# A helical minibinder on the surface of a mycobacterial transposase

The starting design is a 65-residue helical minibinder that lies across strands and loops of its target, a transposase from Mycobacteriaceae.

Target sequence: MPFLGCDHGSVAVGGLPEIDVARVQRWCAGQVPEHVRDQVRVECDVAPRHLTICECRPPWREDFGPDWTRFPIARLHYTKATGLWTLYWRDSNEKYHRYAPLDPSPQVQDLLDYLDARADPIFWG

Starting design: NAKKELERVAKLASEEDPRYKEIYEYVKKGDYRKAFKVLREKFGPYPPLSSPFWFVFRRVLRELQ

Modelled complex:
Amino acid sequence: MPFLGCDHGSVAVGGLPEIDVARVQRWCAGQVPEHVRDQVRVECDVAPRHLTICECRPPWREDFGPDWTRFPIARLHYTKATGLWTLYWRDSNEKYHRYAPLDPSPQVQDLLDYLDARADPIFWG
Amino acid sequence: NAKKELERVAKLASEEDPRYKEIYEYVKKGDYRKAFKVLREKFGPYPPLSSPFWFVFRRVLRELQ
Repeated sequence: MPFLGCDHGSVAVGGLPEIDVARVQRWCAGQVPEHVRDQVRVECDVAPRHLTICECRPPWREDFGPDWTRFPIARLHYTKATGLWTLYWRDSNEKYHRYAPLDPSPQVQDLLDYLDARADPIFWG
Repeated sequence: NAKKELERVAKLASEEDPRYKEIYEYVKKGDYRKAFKVLREKFGPYPPLSSPFWFVFRRVLRELQ
């Protein structure tokens, strides 16, 4: 049951806008057809100030272990003071960098549309 | 380290599925961008449906940035 004037999203996701989080989660779920979900998934890791979009693949061989891999395609960082979402990418040393070619946006969908356009191989390859 | 692992994984994949043979040849030559381009062409248009070695491949590509 939803609560009037609801602030329940702030407990689970910290300062992230609840509607934006749901939008990104829905976008992730729609990235792969149902018939291939046993081979690849796109998932969203939620943290207090960012959402990390991960490409996930099942175990392949013993020396890769029993767990699905989770490769961070992109990170969406929310700056509460400005209300803007900023696109980040992770380098091979696991450090995140702001993606300078795309300006921050109050509309998280602008960042998702950019990722969908596959304009830069740094994200999807 | 990542390049060495990619070569190992690409070899194994090429033994299971002939579509990886061309990809493995480019990996052996060190032409990783071409290998990845071929991978995408053979397995697109979604996130490529390629084998689990994608994690290692993407690490190599990000090292080239």

Binder helix 4 runs over the target's strands, meeting R57, T69 and F71, and reaches the target's C-terminal tail. Helix 1 rests against a target loop bearing W60, R61 and F64, while helix 3 touches the tip of the tail. Each candidate makes one change to the parent sequence, the best design so far. The structures and effects on binding are a prediction model's estimates, presumably sensible but never measured.

## The main helices and the loop before helix 4

R58E, in helix 4, ranks lower than the starting design. The binder's arginine forms a salt bridge with target E55, lies against F71 and W124, and hydrogen-bonds to the backbone of F123 and W124. With glutamate, the binder has no reliable placement, plausibly because a carboxylate repels E55 and cannot donate those bonds.

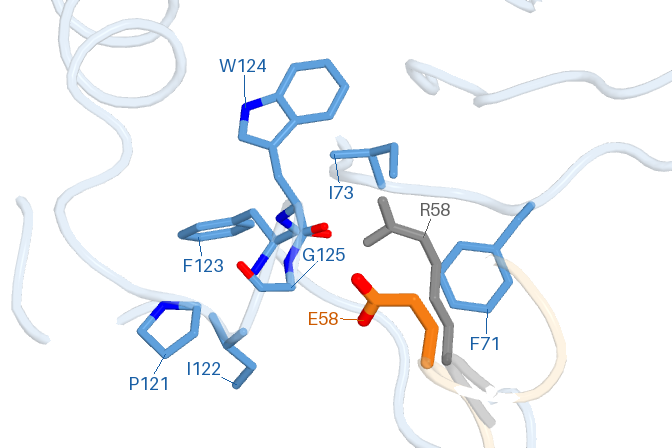
R58E, laid onto the earlier pose near target F71, I73 and P121 to G125, with the old side chain gray, the new one orange and target residues blue. Each close-up shows one of several predicted models, with close polar atoms joined by dashes; the text follows the consensus of the predictions, so the two can differ.

A13S, in helix 1, is predicted to impair binding. The alanine only grazes target W60, yet serine leaves the binder's position uncertain. A polar group may be unwelcome beside the indole ring, or serine may weaken the helix.

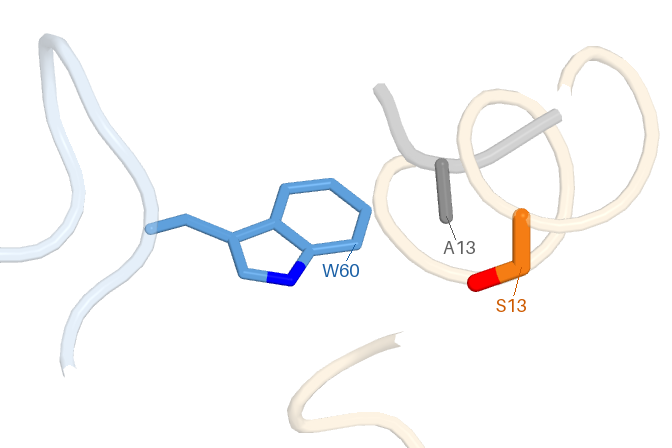
A13S beside target W60.

S51E, at the start of helix 4, scores below the parent sequence. Serine makes glancing contact with target R57. Glutamate might in principle pair with that arginine, but no well-defined complex emerges, so a nearby opposite charge appears insufficient.

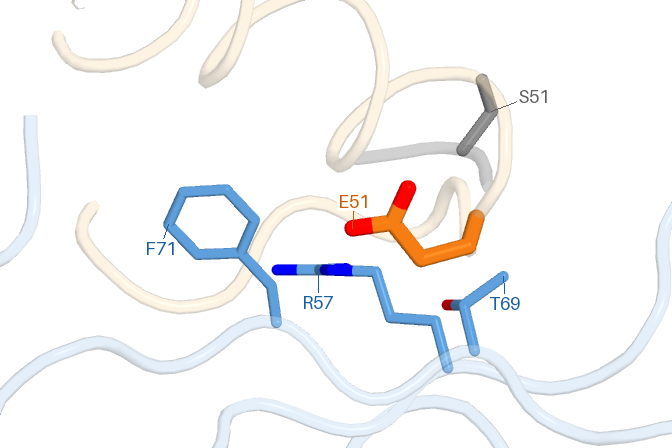
S51E, laid onto the earlier pose, with target R57, T69 and F71.

P47A, in the loop before helix 4, ranks higher and is carried forward. Proline hardly reaches target R57, whereas alanine's backbone hydrogen-bonds to it. Removing the proline ring probably frees the loop to turn its main chain toward the arginine.

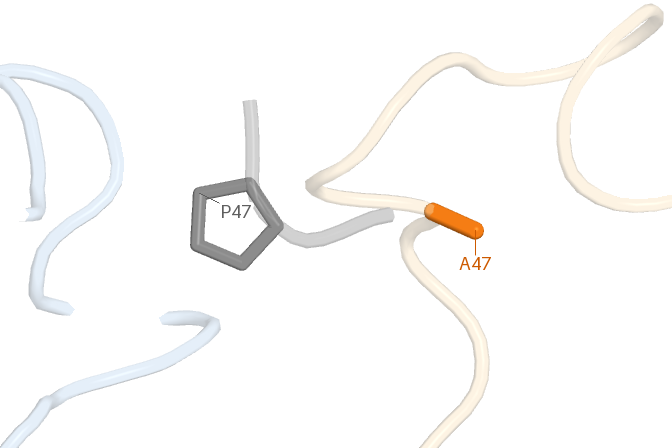
P47A, with the old binder laid onto the new pose and no target residue close enough to draw.

L49F, in the same loop, gives a poorer predicted binder than the new parent sequence. Leucine brushes target R57 and W60, and phenylalanine brushes only R57. Such faint contacts do little to explain the decline.

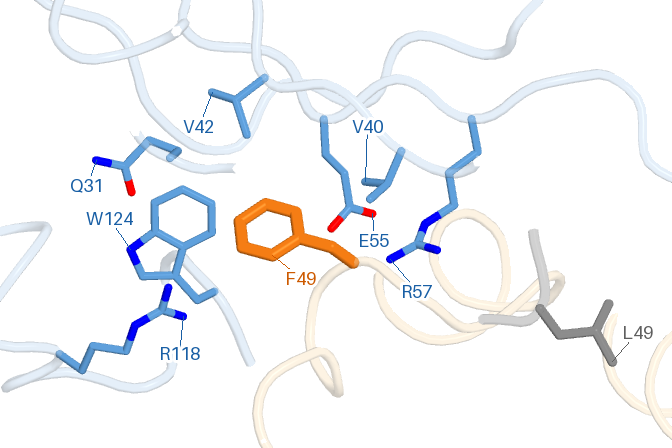
L49F, with the old binder laid onto the new pose, among target residues including V40, E55, R57 and W124.

A13E, back in helix 1, ranks far lower. In this parent sequence the alanine sits against target W60, and with glutamate the binder cannot be placed with confidence. Taken with the serine result, this suggests that the site suits a small, nonpolar side chain.

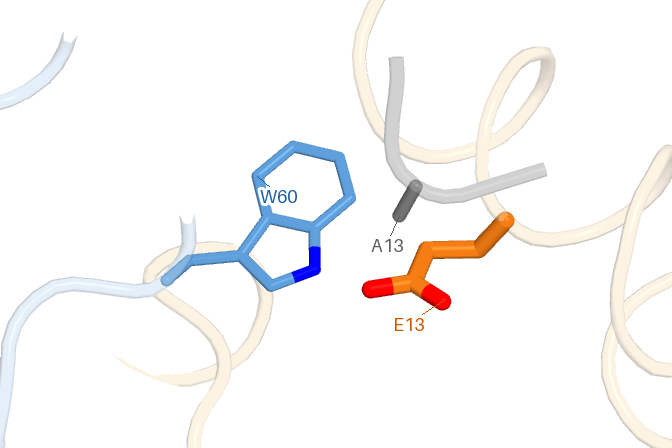
A13E next to target W60.

## Helix 4 against the target's strands

S51G is predicted to improve binding and joins the parent sequence. The serine by now lies against target R57 and T69 and bonds to the backbone of P58 through both its hydroxyl and its main chain. Glycine keeps the main-chain bond and adds a backbone hydrogen bond to T69.

Hydrogen bonds also appear from binder L49 to target W60, binder W54 to target E55, and binder R58 to target I122. In exchange, binder V9 and P52 leave target W60, and binder E16 loses its salt bridge to target R61. Glycine seems to let helix 4 settle differently, at some cost to helix 1.

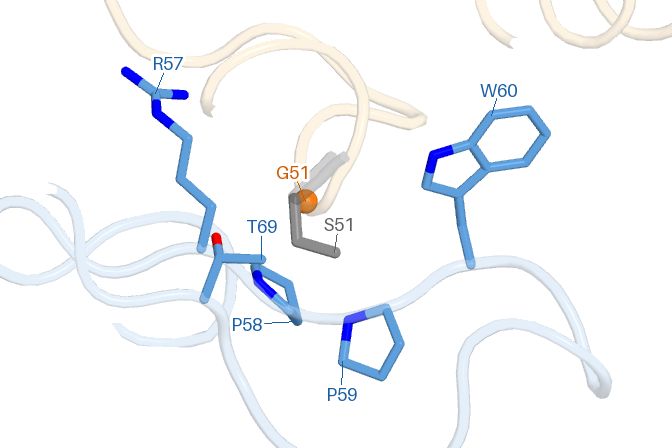
S51G with target R57, P58, P59, W60 and T69.

G51T scores far below the glycine parent sequence. The backbone bonds to target P58 and T69 give way to an ill-defined complex. Threonine branches close to the main chain and may obstruct the approach those bonds need.

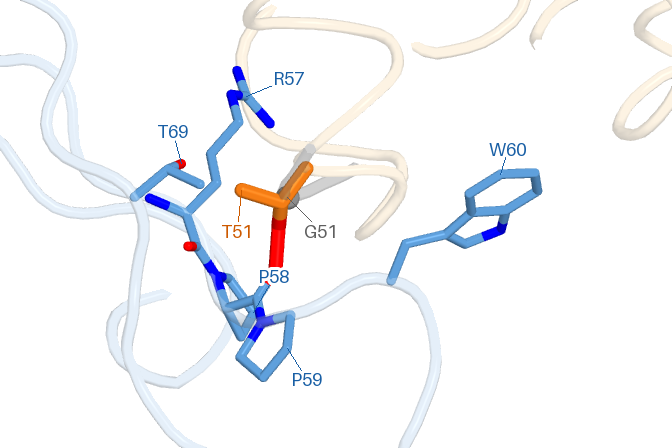
G51T amid target R57 to W60 and T69.

With G51N, the design is predicted to bind far worse. Asparagine can often adopt backbone angles favored by glycine, but here it yields no dependable pose against target P58 and T69. Glycine's advantage may therefore lie more in the room it leaves.

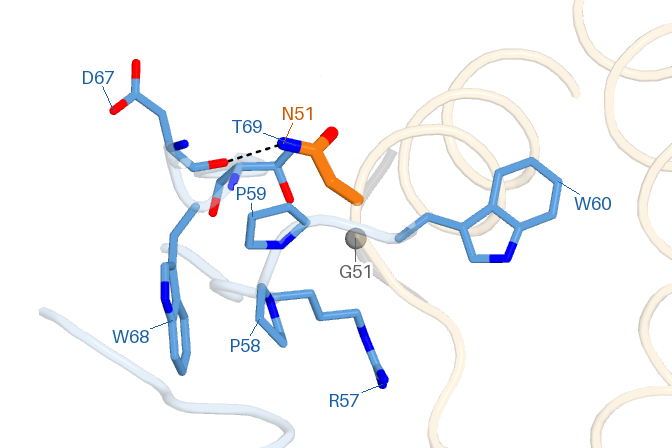
G51N with target R57 to W60 and D67 to T69.

W54R, one helical turn along, ranks far lower. The binder's tryptophan hydrogen-bonds to target E55 and rests on R57, while the arginine candidate finds no clear position. Arginine could pair with E55, but it would presumably put a positive charge where R57 meets an aromatic ring.

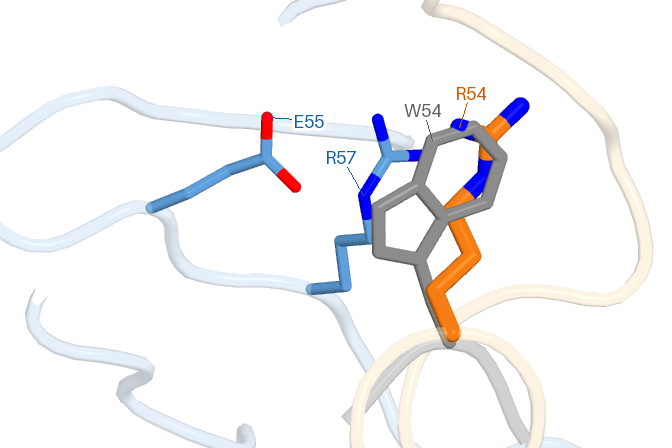
W54R beside target E55 and R57.

G51W makes a far poorer predicted binder. Where glycine brings its backbone up to target P58 and T69, a rigid indole probably cannot fit, and the arrangement of the complex becomes uncertain.

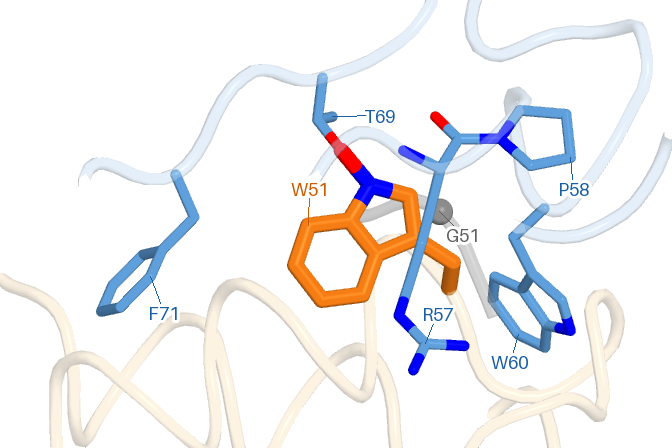
G51W with target R57, P58, W60, T69 and F71.

R62S, toward the other end of helix 4, ranks about level with the parent sequence, which keeps its arginine. That side chain lies on target F71 and R90 and hydrogen-bonds to the backbone of P72, I73, R90 and I122. Serine instead touches target S92 and bonds to its backbone, while binder R58 loses its bond to target I122. The contacts do not explain the tie, though burying an arginine may cost much of what its bonds return.

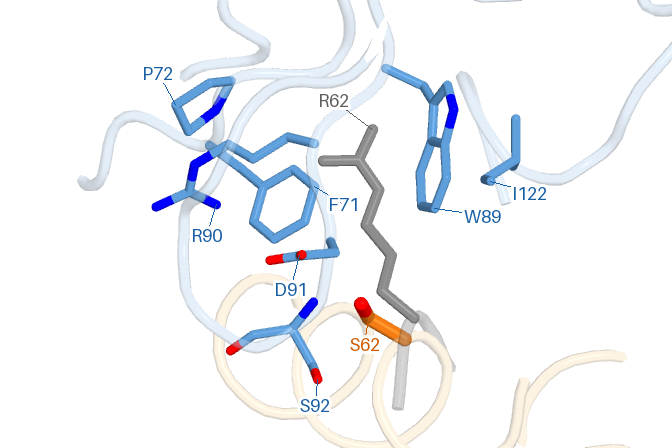
R62S among target F71, P72, W89 to S92 and I122.

G51P is predicted to impair binding severely. No trustworthy pose replaces the one in which glycine bonds to target P58 and T69. Proline lacks an amide hydrogen and crowds the backbone with its ring, and either feature could disrupt that pairing.

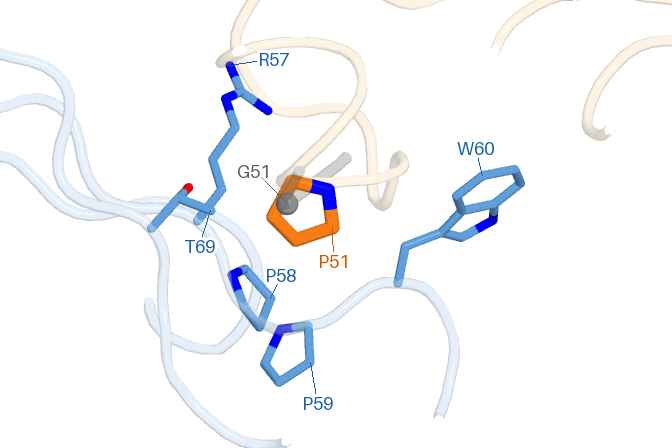
G51P near target R57 to W60 and T69.

G51Q ranks lower, though less sharply. Glutamine lies along target R57, P58, P59 and T69 but lacks glycine's backbone bonds. Binder V9 and L12 gain contact with target W60, and binder E16 recovers its salt bridge. Meanwhile binder L49 leaves W60, and binder W54 and R58 lose their bonds to target E55 and I122, respectively. This partly reverses the shift seen with S51G, suggesting that a flexible, neutral side chain can fit, but only by displacing helix 4.

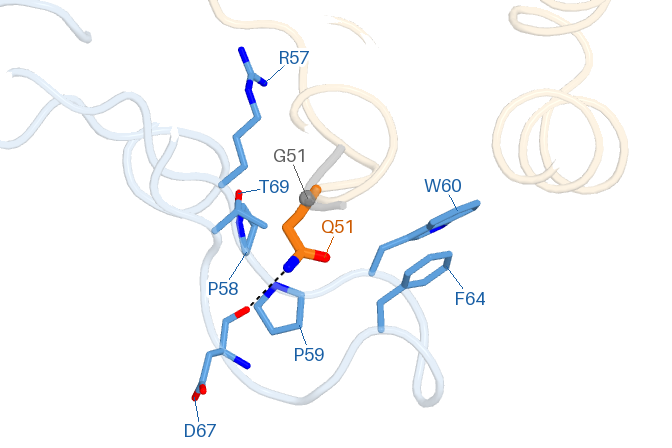
G51Q with target R57 to W60, F64, D67 and T69.

## Helix 3 and the adjoining loop

F36V, in helix 3, scores far above the parent sequence and is adopted. Phenylalanine presses on the target's terminal G125, whereas valine makes no lasting contact with the target. Elsewhere, binder V9 gains target W60 and F64, and binder L12 gains W60. The binder's loop gives up the bond from P45 to target R57 and the hold of L49 on W60. Removing bulk at the tail may let the whole binder reseat, bringing helix 1 onto the target's aromatic loop.

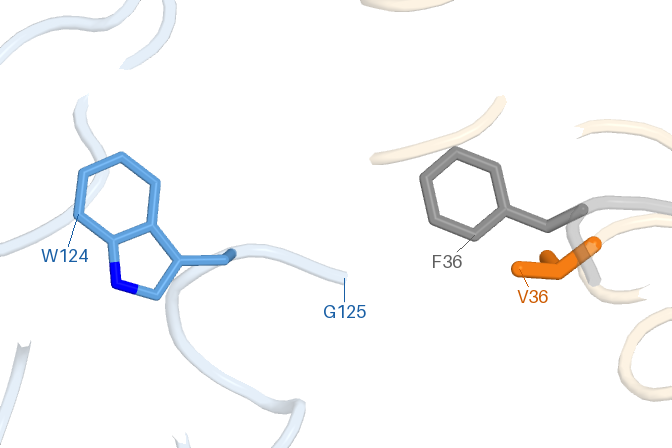
F36V beside target W124 and G125.

A47P, which restores the original loop residue, is predicted to bind worse. Alanine now only skims target Q39 and R57, and it is proline that makes a backbone bond to R57, so that bond cannot by itself account for alanine's advantage. Although binder R8 gains target F64, binder Y46 loses target V32, and binder W54 loses its bond to target E55. Binder R58 also releases target F123 and nears the like charge of R57. Both comparisons fit the idea that proline constrains the loop unfavorably.

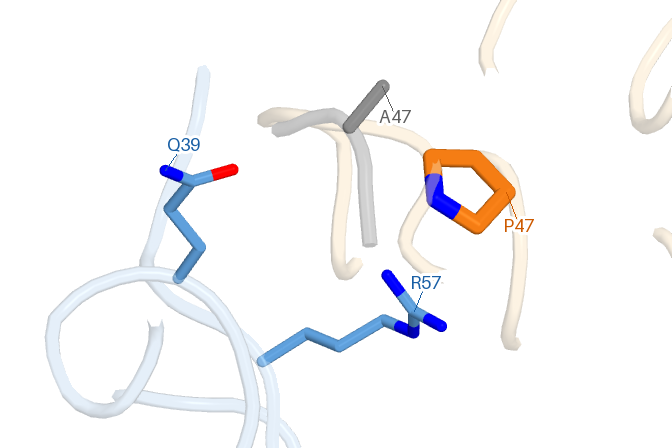
A47P with target Q39 and R57.

## Helix 1 and the loop near target R57

A2H, at the start of helix 1, is a better predicted binder and becomes the parent sequence. Alanine has no persistent target contact, and histidine only just reaches target S92. So light a touch leaves the gain largely unexplained.

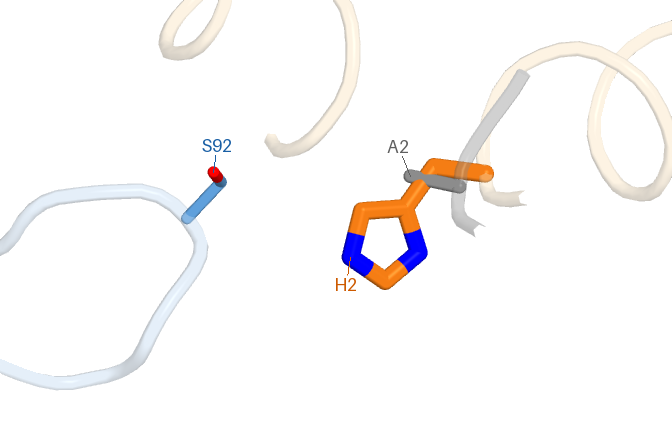
A2H near target S92.

L49F, made in this newer background, scores about the same as the parent sequence, and leucine stays. Both side chains lie against target R57. The candidate loses leucine's backbone bond to that arginine, while binder F53 gains contact with target W60, perhaps in compensation. The same change ranks lower in the earlier background, so its effect appears to depend on context.

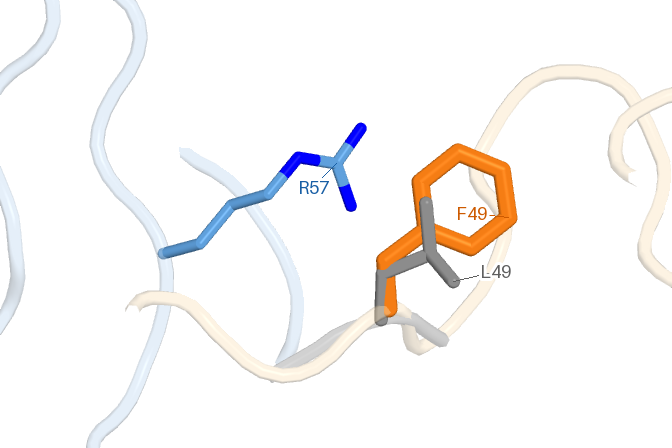
L49F beside target R57.

E16M, in helix 1, ranks far lower. The binder's glutamate rests on target W60, hydrogen-bonds to it and forms a salt bridge with R61. Methionine touches both residues but makes neither polar interaction, and binder V9 and L12 lose target F64 and R61, respectively. The carboxylate probably helps hold helix 1 in register in a way that nonpolar contact cannot.

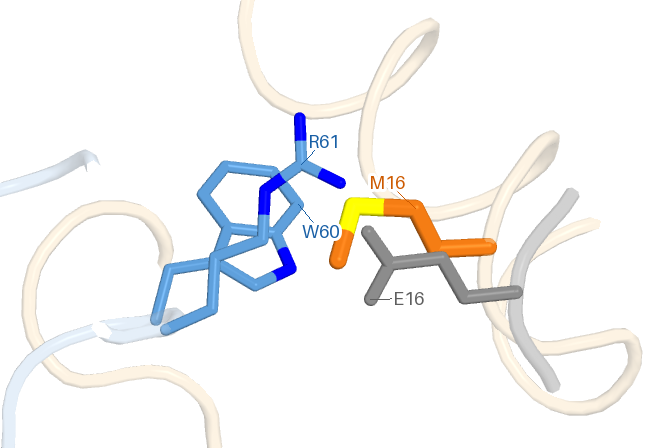
E16M with target W60 and R61.

## The whole interface

The best design carries A2H, F36V, P47A and S51G. It ranks far higher than the starting design, and its interface is predicted with confidence.

Final design: NHKKELERVAKLASEEDPRYKEIYEYVKKGDYRKAVKVLREKFGPYAPLSGPFWFVFRRVLRELQ

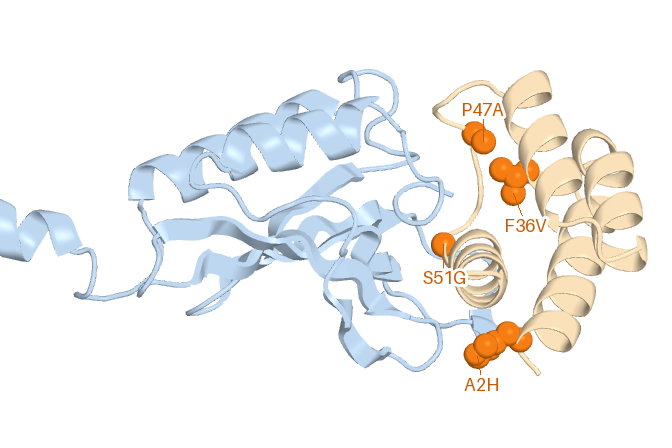
The final complex, with the target pale blue, the binder pale orange and the side chains that differ from the start shown as orange spheres.

The predictions favor a binder whose helix 4 comes close to the target's backbone. Position 51 does best as glycine, with its main chain bonded to target P58. Position 54 suits an aromatic hydrogen-bond donor that serves both target R57 and E55, and position 58 suits an arginine that bonds to the backbone of the target's tail. Binder F55 and R62 also cover target F71, although F55 is untested and R62 can give way to serine with little predicted effect.

On helix 1, the favored face is nonpolar, with binder V9, L12 and a small A13 against target W60, edged by a glutamate at position 16 that engages W60 and R61. At the margins, the predictions prefer valine to phenylalanine at 36, alanine to proline at 47 and, for unclear reasons, histidine to alanine at 2. Phenylalanine at 49 brings no predicted benefit. The changes they argue against are a side chain at 51, a polar residue at 13, a positive charge at 54, a negative charge at 58 and the loss of the carboxylate at 16.